Student: The target is a bacterial acylphosphatase: MNEDIYAVNLYVSGRVQGVGFRFYTVRVAKRFGITGWVRNLYDGRVEIYAEGRKPNVQGFIEEIKVGPPSAHVSNVVEHWKKIPKHHFGDFSITF

The starting antibody Fv, with its heavy (HC) and light (LC) chains each numbered sequentially, is: VH: QVQLVQSGAEVKKPGSSVKVSCEASGVTYDNYGSSWVRQAPGQGLEWMGGIIAPSGYTNYAQKFQGRVTITADGLTSTVYMELSRLRSEDTAVYFCARTEPPLEPDDDPKLIWGQGTMVTVSA VL: DIQMTQSPSSLSASVGDRVTITCRASQSIDGDLNWYQQKPGKAPSLLIFSASNLHSGVPSRFSGSGSGTDFTLTISSLQPEDFATYYCQQYYSIPQTFGQGTKVEIK

This is the structural model for those sequences.
């Protein structure tokens, strides 16, 4: 069985806190079949851990770079790794 | 065992600028955030703004927009806060703080603070 | 901007007392709230992060609870070293804002 699963930690900078970004992220994750979580960081960034098949994770990231209407995404840092399987069953807001 | 060491106390005249430094020792990570919080004598804490080290992205409280500039020098692991057009109500202790993203949800954010820098604005 | 209102502004208590400090946000901040202790002449010290998680090295007599708009810091049995000023802070949105502080004094 050669269905590779990838994970990415995303660090999203910009006007991204208090603008509905985390709810947007949950909706997009469900659309792309992404599991993981999203949280606010104390430093003003949003961090996302996303797992899925690489094309789905890539499509998810493109939507994250857009953000919801009231956000302004200035930078997205991506830290990729291959994983043996999904570690999470859904996608949720965490802390 | 990271420590933040701020530059020394300053006495400034109204209308001038001050630049406070905040040097991190014992770190090699570039994925961090830094923020500045001030406290006027006998008053509470007031957030001024922050910077994201990898990108240089800054956020400022509206009150300070146009007067505050926060910068980072990755080579020296030092963050600077410059406040211009000083007036007497800017007299305060200025603190820097630093954090790195915790590894897992609910992990300790490792939020550390500098010792503070007293800035006195007087004629 | 999100206003953070602490109650009470000050209190007097004896060693061994249970102390409760509340913090109310002007809108929901989910759980994006920290509690700090500050002693005179010192930087703030983190006690509780994300509303309810104890910072490393902080004694277990400190606890935090709440979500949304209403948050509580509790000291179950006040010790001499706990006489200080306490602040809540939201980081849900920019600008981050602090409560006005609660001074805890010896009775």
């Amino acid at each position: 069985m050669n269905e590779d699963i990838y994970a990415v930690n995303l660090y999203v900078s910009g006007r991204v806190q208090g603008v509905g970004f985390r709810f947007y992220t949950v909706r997009v994750a469900k659309r792309f079949g992404i599991t993981g979580w999203v949280r606010n960081l104390y430093d003003g960034r949003v961090e996302i851990y996303a797992e899925g098949r690489k094309p789905n994770v890539q499509g998810f990231i493109e939507e994250i770079k857009v953000g919801p209407p009231s956000a302004h995404v200035s930078n997205v840092v991506e830290h990729w790794k291959k994983i043996p399987k999904h570690h999470f069953g859904d996608f949720s807001i965490t802390f | 065992q990271v420590q933040l060491v701020q530059s020394g106390a300053e006495v400034k005249k109204p209308g001038s600028s001050v630049k406070v430094s905040c040097e991190a020792s014992g770190v090699t990570y570039d994925n961090y955030g830094s923020s500045w919080v001030r406290q006027a004598p006998g008053q509470g804490l007031e957030w001024m703004g922050g910077i994201i080290a990898p990108s240089g992205y800054t956020n400022y409280a509206q009150k300070f927009q146009g007067r505050v500039t926060i910068t980072a020098d990755g080579l020296t692991s030092t963050v600077y806060m410059e406040l211009s057009r000083l007036r007497s109500e800017d007299t305060a202790v200025y603190f820097c703080a630093r954090t790195e993203p915790p590894l897992e949800p609910d992990d300790d954010p490792k939020l550390i603070w500098g010792q503070g820098t007293m800035v006195t604005v007087s004629a | 901007d999100i206003q953070m209102t602490q109650s009470p502004s000050s209190l007097s208590a004896s060693v061994g007392d249970r102390v409760t400090i509340t913090c109310r946000a002007s809108q929901s901040i989910d759980g994006d709230l920290n509690w700090y202790q500050q002693k005179p002449g010192k930087a703030p010290s983190l006690l509780i992060f994300s509303a309810s998680n104890l910072h490393s090295g902080v004694p277990s007599r400190f606890s935090g609870s709440g979500s949304g708009t209403d948050f509580t810091l509790t000291i179950s049995s006040l010790q001499p070293e706990d006489f200080a000023t306490y602040y809540c802070q939201q980081y849900y949105s920019i600008p981050q804002t602090f409560g006005q502080g609660t001074k805890v004094e010896i009775k």

All structures and binding changes here are computed, and none is confirmed by measurement.

What does HC Gly33→Asn / LC Asp30→Ile do?

Tutor: HC Gly33 grazes the target's Asp43 and Arg45, and LC Asp30 forms a salt bridge with its Arg22. The variant ranks far lower. HC Asn33 hydrogen-bonds to the target backbone at Asn40 and Tyr42, LC Ile30 lies against Phe23, and the antibody binds in a different pose. Crowding or the lost charge pair could be responsible.

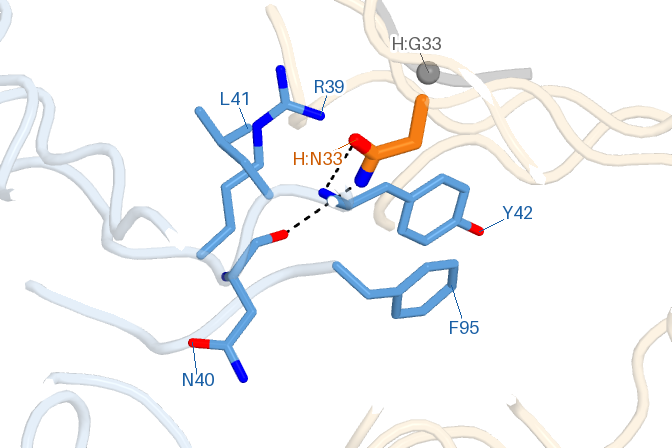
HC Gly33→Asn near target Asn40, Leu41 and Tyr42, with the old side chain gray, the new one orange and the target blue. Dashes in these pictures mark polar contacts in a single prediction; the text counts only contacts that most of the models share.

Student: And HC Asp106→Glu / LC Gln96→His?

Tutor: HC Asp106 pairs backbone to backbone with target Phe95, while LC Gln96 hydrogen-bonds to the backbone of Tyr42. The modelled interaction gets stronger, making this the reference. Both bonds survive, and LC His96 adds one to target Gln17. Its ring may usefully bridge two target loops, though either mutation could contribute.

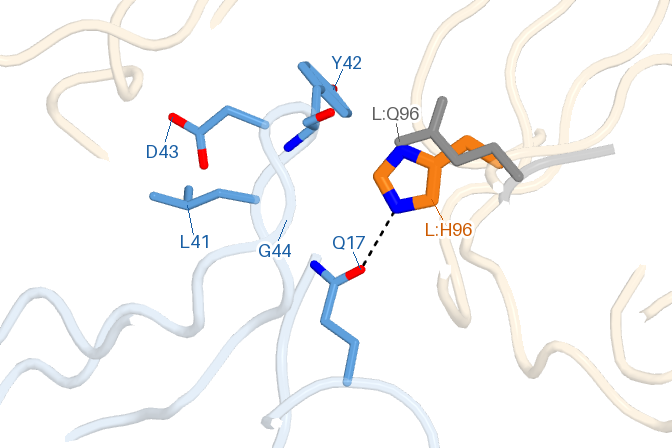
LC Gln96→His beside target Gln17 and Tyr42.

Student: What about HC Pro109→Tyr / LC Tyr92→Gln?

Tutor: HC Pro109 rests on target Tyr42. LC Tyr92 packs against Gly18 and Arg22, and its backbone bonds to Gly18 and Asn40. The pair is predicted to be very harmful. LC Gln92 trades packing for hydrogen bonds to Arg22 and Asn40. HC Tyr109 reaches Leu41, but HC Pro102 loses Arg39. Exposed hydrogen bonds may poorly replace an aromatic face.

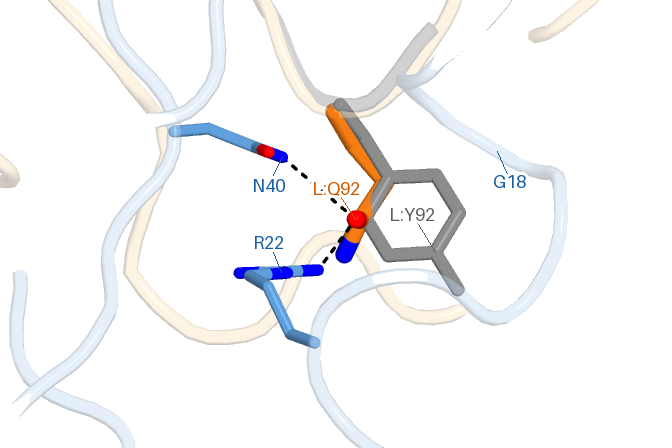
LC Tyr92→Gln with target Gly18, Arg22 and Asn40.

Student: How does LC Tyr92→Lys / LC Ser93→Asn fare?

Tutor: LC Tyr92 covers target Gly18 and Arg22, and LC Ser93 skims Gln17 and Gly18. This is expected to reduce affinity sharply. LC Asn93 stays peripheral, while LC Lys92 loses Gly18 and brings positive charge near Arg22, probably causing repulsion.

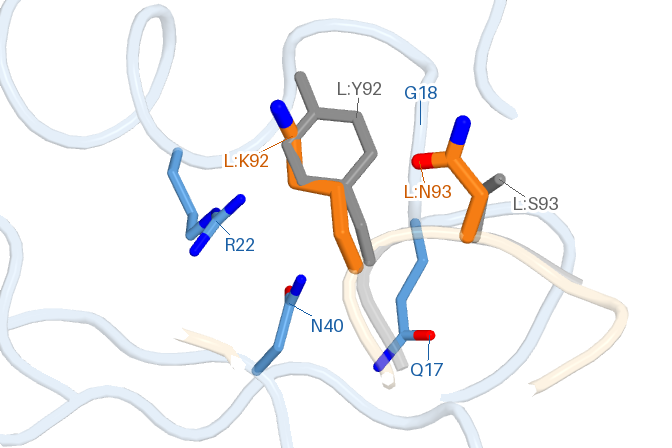
LC Tyr92→Lys / LC Ser93→Asn near target Gln17, Gly18 and Arg22.

Student: And HC Ser55→Val / LC Tyr92→Gln?

Tutor: HC Ser55 touches target Asn75, and LC Tyr92 lies on Gly18 and Arg22. The variant ranks much lower. HC Val55 keeps its contact, and LC Gln92 again swaps packing for hydrogen bonds. Suspicion falls on the missing ring, although no variant changes it alone.

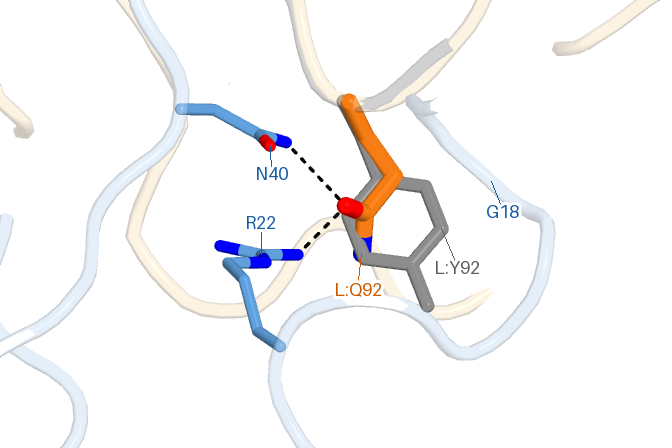
LC Tyr92→Gln beside target Gly18, Arg22 and Asn40.

Student: What happens with HC Asn31→Ile / HC Pro105→Phe / LC Tyr91→Leu?

Tutor: HC Asn31 hydrogen-bonds to target Arg45, HC Pro105 packs on Trp37 and Thr94, and LC Tyr91 on Asn40 and Tyr42. The modelled interaction gets much weaker. The pose shifts, with HC Ile31 on Tyr11 and HC Phe105 at His87 and Phe88, while LC Leu91 retains only the backbone bond to Asn40. The new hydrophobic contacts apparently cannot replace the old fit.

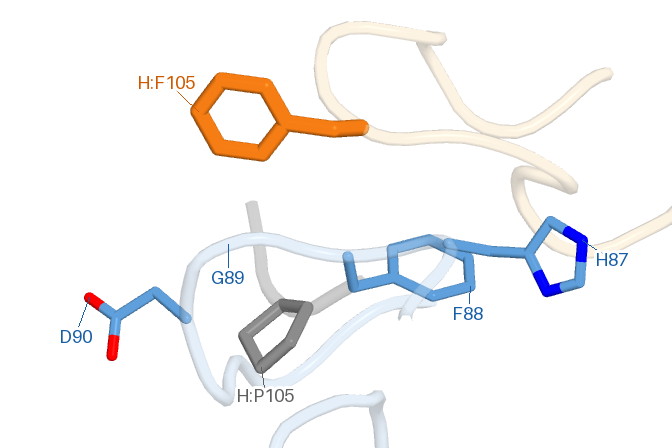
HC Pro105→Phe near target His87 and Phe88.

Student: What of LC Asp32→Val / LC Tyr91→Trp / LC Tyr92→Arg?

Tutor: LC Asp32 forms a salt bridge with target Arg22, hydrogen-bonds to Asn40 and touches Phe95. The two tyrosines cover Asn40, Tyr42, Gly18 and Arg22. The prediction is strongly harmful, with no reliable pose. Removing an acid and adding a positive charge near Arg22 is a plausible cause.

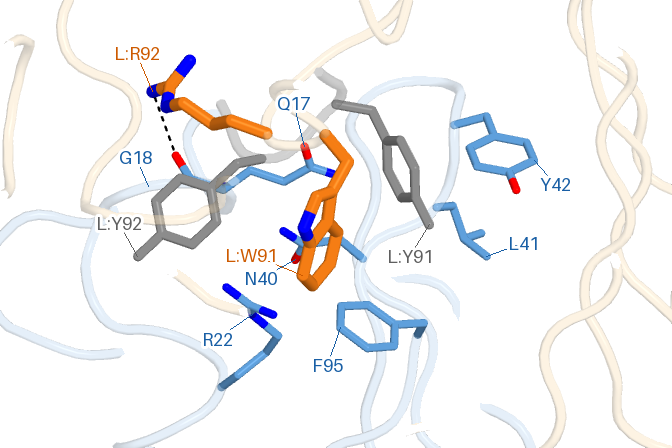
LC Tyr91→Trp / LC Tyr92→Arg with target Arg22, Asn40 and Tyr42.

Student: And HC Ile52→Arg / HC Pro109→Arg / LC Asp32→Ser?

Tutor: HC Ile52 packs against target Asp43 and Arg45, HC Pro109 against Tyr42, and LC Asp32 pairs with Arg22. This ranks far lower, and the model cannot place the antibody confidently. Extra arginines and a missing acid probably suit this arginine-rich surface badly.

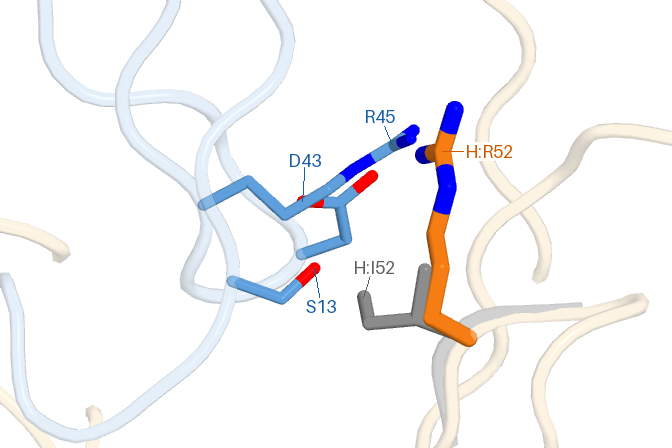
HC Ile52→Arg near target Ser13, Asp43 and Arg45.

Student: How about HC Tyr57→Pro / LC Asp32→His?

Tutor: HC Tyr57 lies across target Ser13, Gly14 and Ser74, and LC Asp32 holds Arg22 and Asn40. A large drop in affinity is expected, again without a trustworthy pose. Proline may distort its loop, and histidine cannot supply the negative charge.

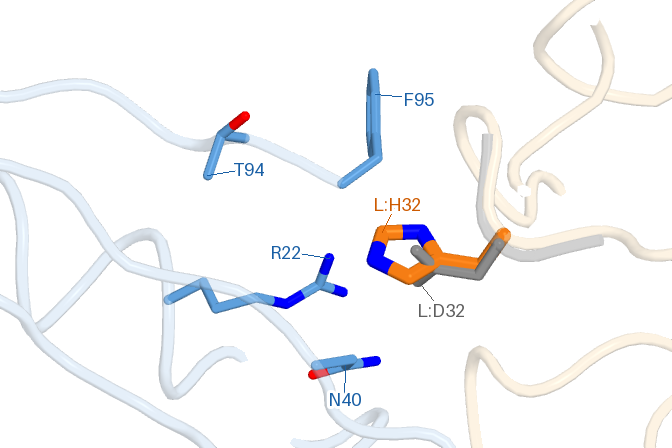
LC Asp32→His with target Arg22, Asn40 and Phe95.

Student: What does HC Tyr29→Ser / HC Asp108→Pro / LC Asp30→Glu do?

Tutor: Neither HC residue has a lasting target contact, and in the reference LC Asp30 only packs on target Phe95. The combination is predicted to be helpful and becomes the reference. LC Glu30 keeps Phe95 and forms a salt bridge with Arg22, perhaps through its longer reach. HC Ser29 stays clear, HC Pro108 brushes Arg39, and HC Gly33 gains a backbone bond to Asp43. The credit cannot be divided among the three.

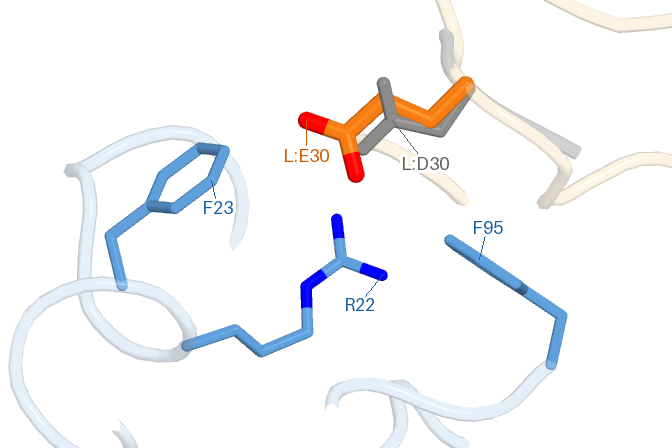
LC Asp30→Glu near target Arg22, Phe23 and Phe95.

Student: And HC Pro108→Gly / LC Tyr91→Thr / LC Tyr92→Phe?

Tutor: HC Pro108 brushes target Arg39. LC Tyr91 packs on Asn40 and Tyr42, LC Tyr92 on Gly18, and both bond to Asn40 through their backbones. The modelled interaction weakens greatly. LC Thr91 keeps Tyr42 and LC Phe92 keeps Gly18, but both lose Asn40, so a ring at LC 92 seems insufficient by itself. HC Gly108 makes no contact and may loosen its loop.

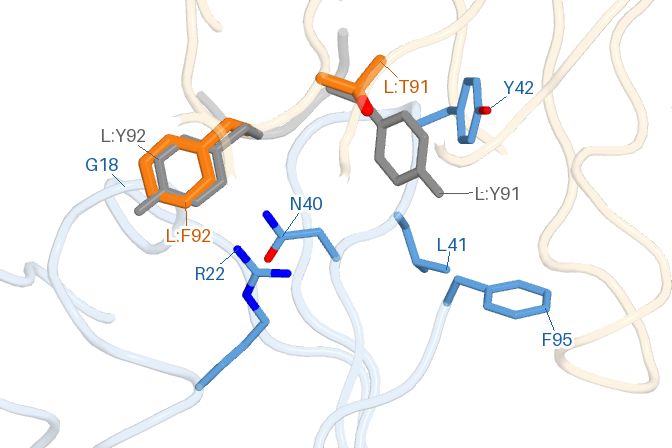
LC Tyr91→Thr / LC Tyr92→Phe with target Gly18, Asn40 and Tyr42.

Student: What about HC Tyr32→Asp / LC Tyr92→Gly / LC Ile94→Thr?

Tutor: HC Tyr32 grazes target Asp43 and Arg45, LC Ile94 grazes Gln17 and Gly44, and LC Tyr92 engages Gly18 and Asn40. The variant ranks far lower. HC Asp32 and LC Thr94 remain marginal, while LC Gly92 keeps only the backbone bond to Gly18. Losing the ring and the Asn40 bond is the likeliest explanation.

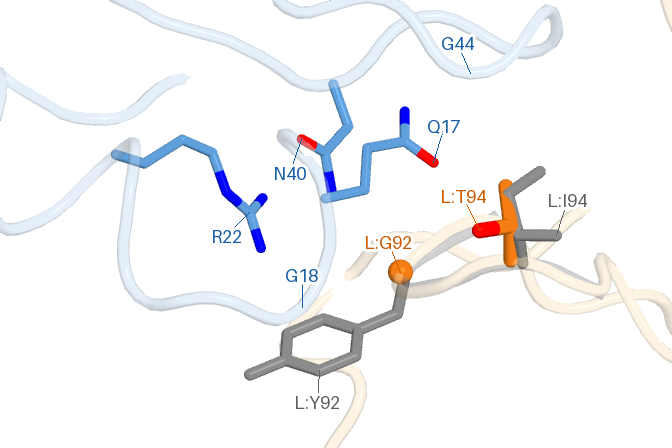
LC Tyr92→Gly / LC Ile94→Thr near target Gln17, Gly18 and Asn40.

Student: And HC Ser34→Val / LC His55→Glu?

Tutor: Neither residue touches the target consistently. The pair is predicted to be harmless, with no clear gain, so the reference stays. The replacements also lie off the interface, which probably explains it, although LC Ser50 loses a hydrogen bond to target Phe95.

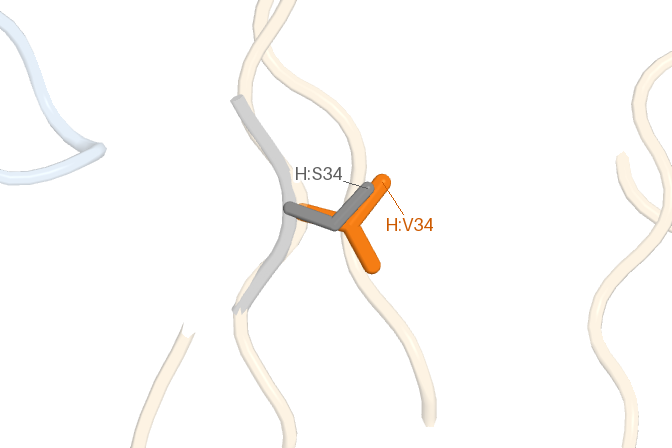
HC Ser34→Val, with no target residue close enough to draw.

Student: How does HC Ser55→Asp / HC Asp107→Gly / LC Glu30→Asp do?

Tutor: HC Ser55 touches target Asn75, HC Asp107 has a backbone bond to Arg39, and LC Glu30 engages Arg22 and Phe95. This is expected to reduce affinity greatly. The pose shifts, and HC Gly107 and LC Asp30 have no stable contacts. HC Asp55 pairs with Arg45 but sits near the target's Asp43, where repulsion may offset the benefit.

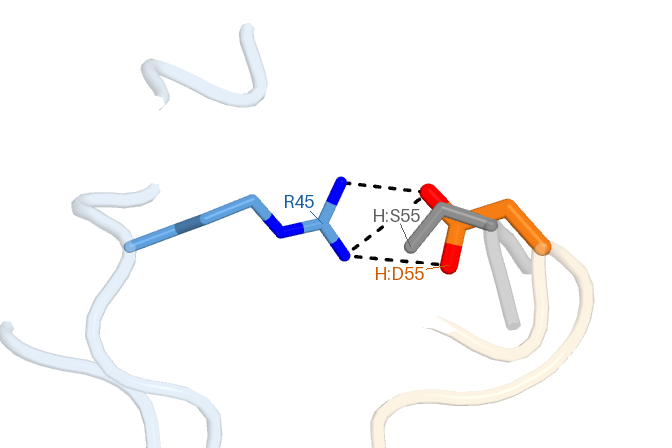
HC Ser55→Asp beside target Arg45.

Student: What of HC Ser34→Val / HC Glu104→Lys?

Tutor: Neither has a persistent target contact in the reference. The variant ranks about level and is not carried forward. Some heavy-chain contacts rearrange, but both new side chains stay off the target, which presumably makes the charge reversal tolerable.

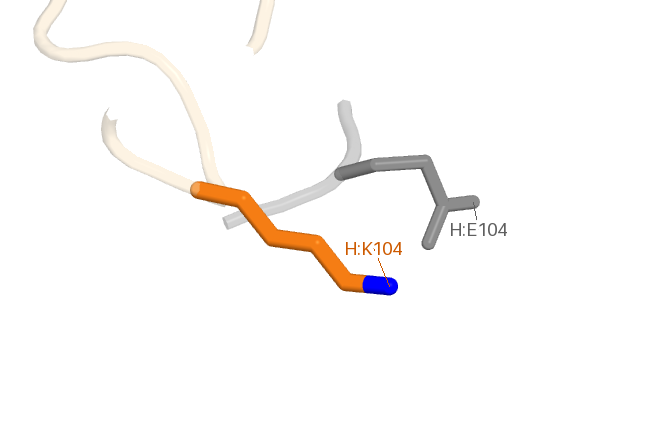
HC Glu104→Lys, with no target residue within drawing range.

Student: And HC Pro101→Ile / LC Gly31→Asp?

Tutor: HC Pro101 packs on target Tyr11, and LC Gly31 just reaches Phe95. The modelled interaction gets weaker. HC Ile101 adds Leu41 to Tyr11, while LC Asp31 makes no steady contact. Phe95 moves from LC Glu30, Asp32 and Ser50 toward LC Phe49 and Asn53, a rearrangement that may cost more than the added packing returns.

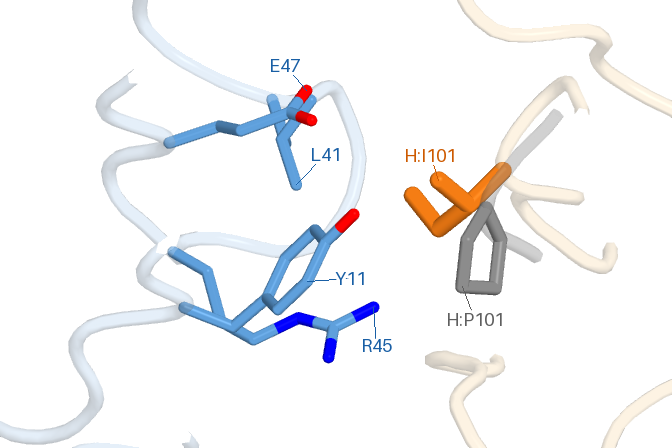
HC Pro101→Ile near target Tyr11 and Leu41.

Student: What happens with HC Ser35→Gln / LC Glu30→Leu / LC Asp32→Thr?

Tutor: HC Ser35 skims target Tyr42 and Asp43, and both LC acids form salt bridges with Arg22. The set is predicted to be severely harmful, and no dependable pose emerges. Stripping Arg22 of both partners is the probable reason.

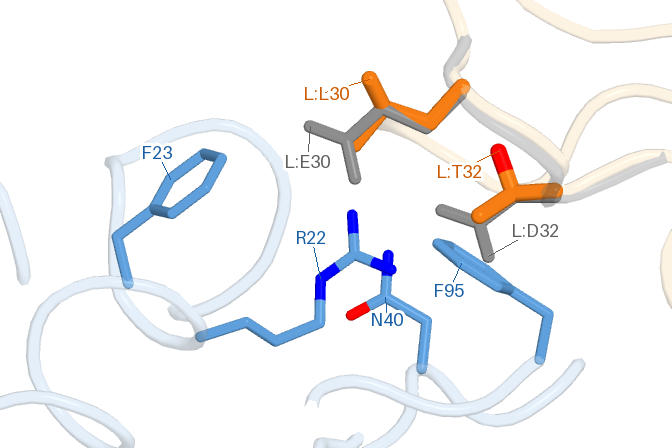
LC Glu30→Leu / LC Asp32→Thr with target Arg22, Asn40 and Phe95.

Student: And HC Tyr32→Phe / HC Gly33→Phe?

Tutor: HC Tyr32 grazes target Asp43 and Arg45, and the backbone of HC Gly33 bonds to Asp43. This ranks far lower, with no credible placement. As asparagine also hinted, HC 33 may have little room for a side chain.

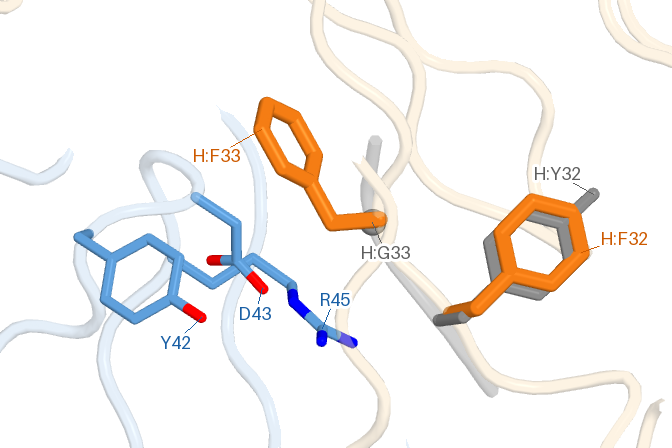
HC Tyr32→Phe / HC Gly33→Phe near target Tyr42, Asp43 and Arg45.

Student: Which design is best overall?

Tutor: The one carrying HC Tyr29→Ser / HC Asp106→Glu / HC Asp108→Pro / LC Asp30→Glu / LC Gln96→His. It ranks far higher than the start, with a confidently modelled interface: VH: QVQLVQSGAEVKKPGSSVKVSCEASGVTSDNYGSSWVRQAPGQGLEWMGGIIAPSGYTNYAQKFQGRVTITADGLTSTVYMELSRLRSEDTAVYFCARTEPPLEPEDPPKLIWGQGTMVTVSA VL: DIQMTQSPSSLSASVGDRVTITCRASQSIEGDLNWYQQKPGKAPSLLIFSASNLHSGVPSRFSGSGSGTDFTLTISSLQPEDFATYYCQQYYSIPHTFGQGTKVEIK

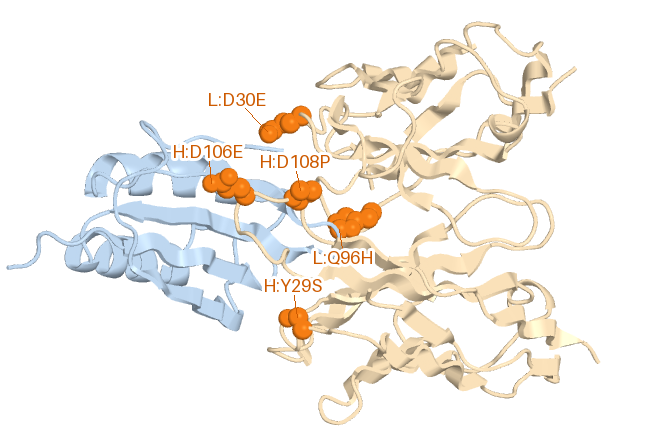
The final complex, with the target pale blue, the binder pale orange and the mutated side chains as orange spheres.

Student: So what does this target want from a binder?

Tutor: The predictions favor acids facing the target's Arg22: glutamate at LC 30 and aspartate at LC 32, which also bonds to Asn40. They favor tyrosines at LC 91 and 92, packing on Asn40, Tyr42 and Gly18, and histidine at LC 96, linking Gln17 to the Tyr42 backbone.

On the heavy chain, they favor tiny Gly33 beside target Asp43, polar Asn31 and hydrophobic Ile52 at Arg45, aromatic Tyr57 on Gly14 and Ser74, and compact prolines at 101 and 109 against Tyr11, Arg39 and Leu41. HC 34, HC 104 and LC 55 appear tolerant.

They disfavor positive charge near Arg22, bulk at HC 33, and replacing LC Asp32 or either of those LC tyrosines. Because the mutations always come in groups, each preference is an inference.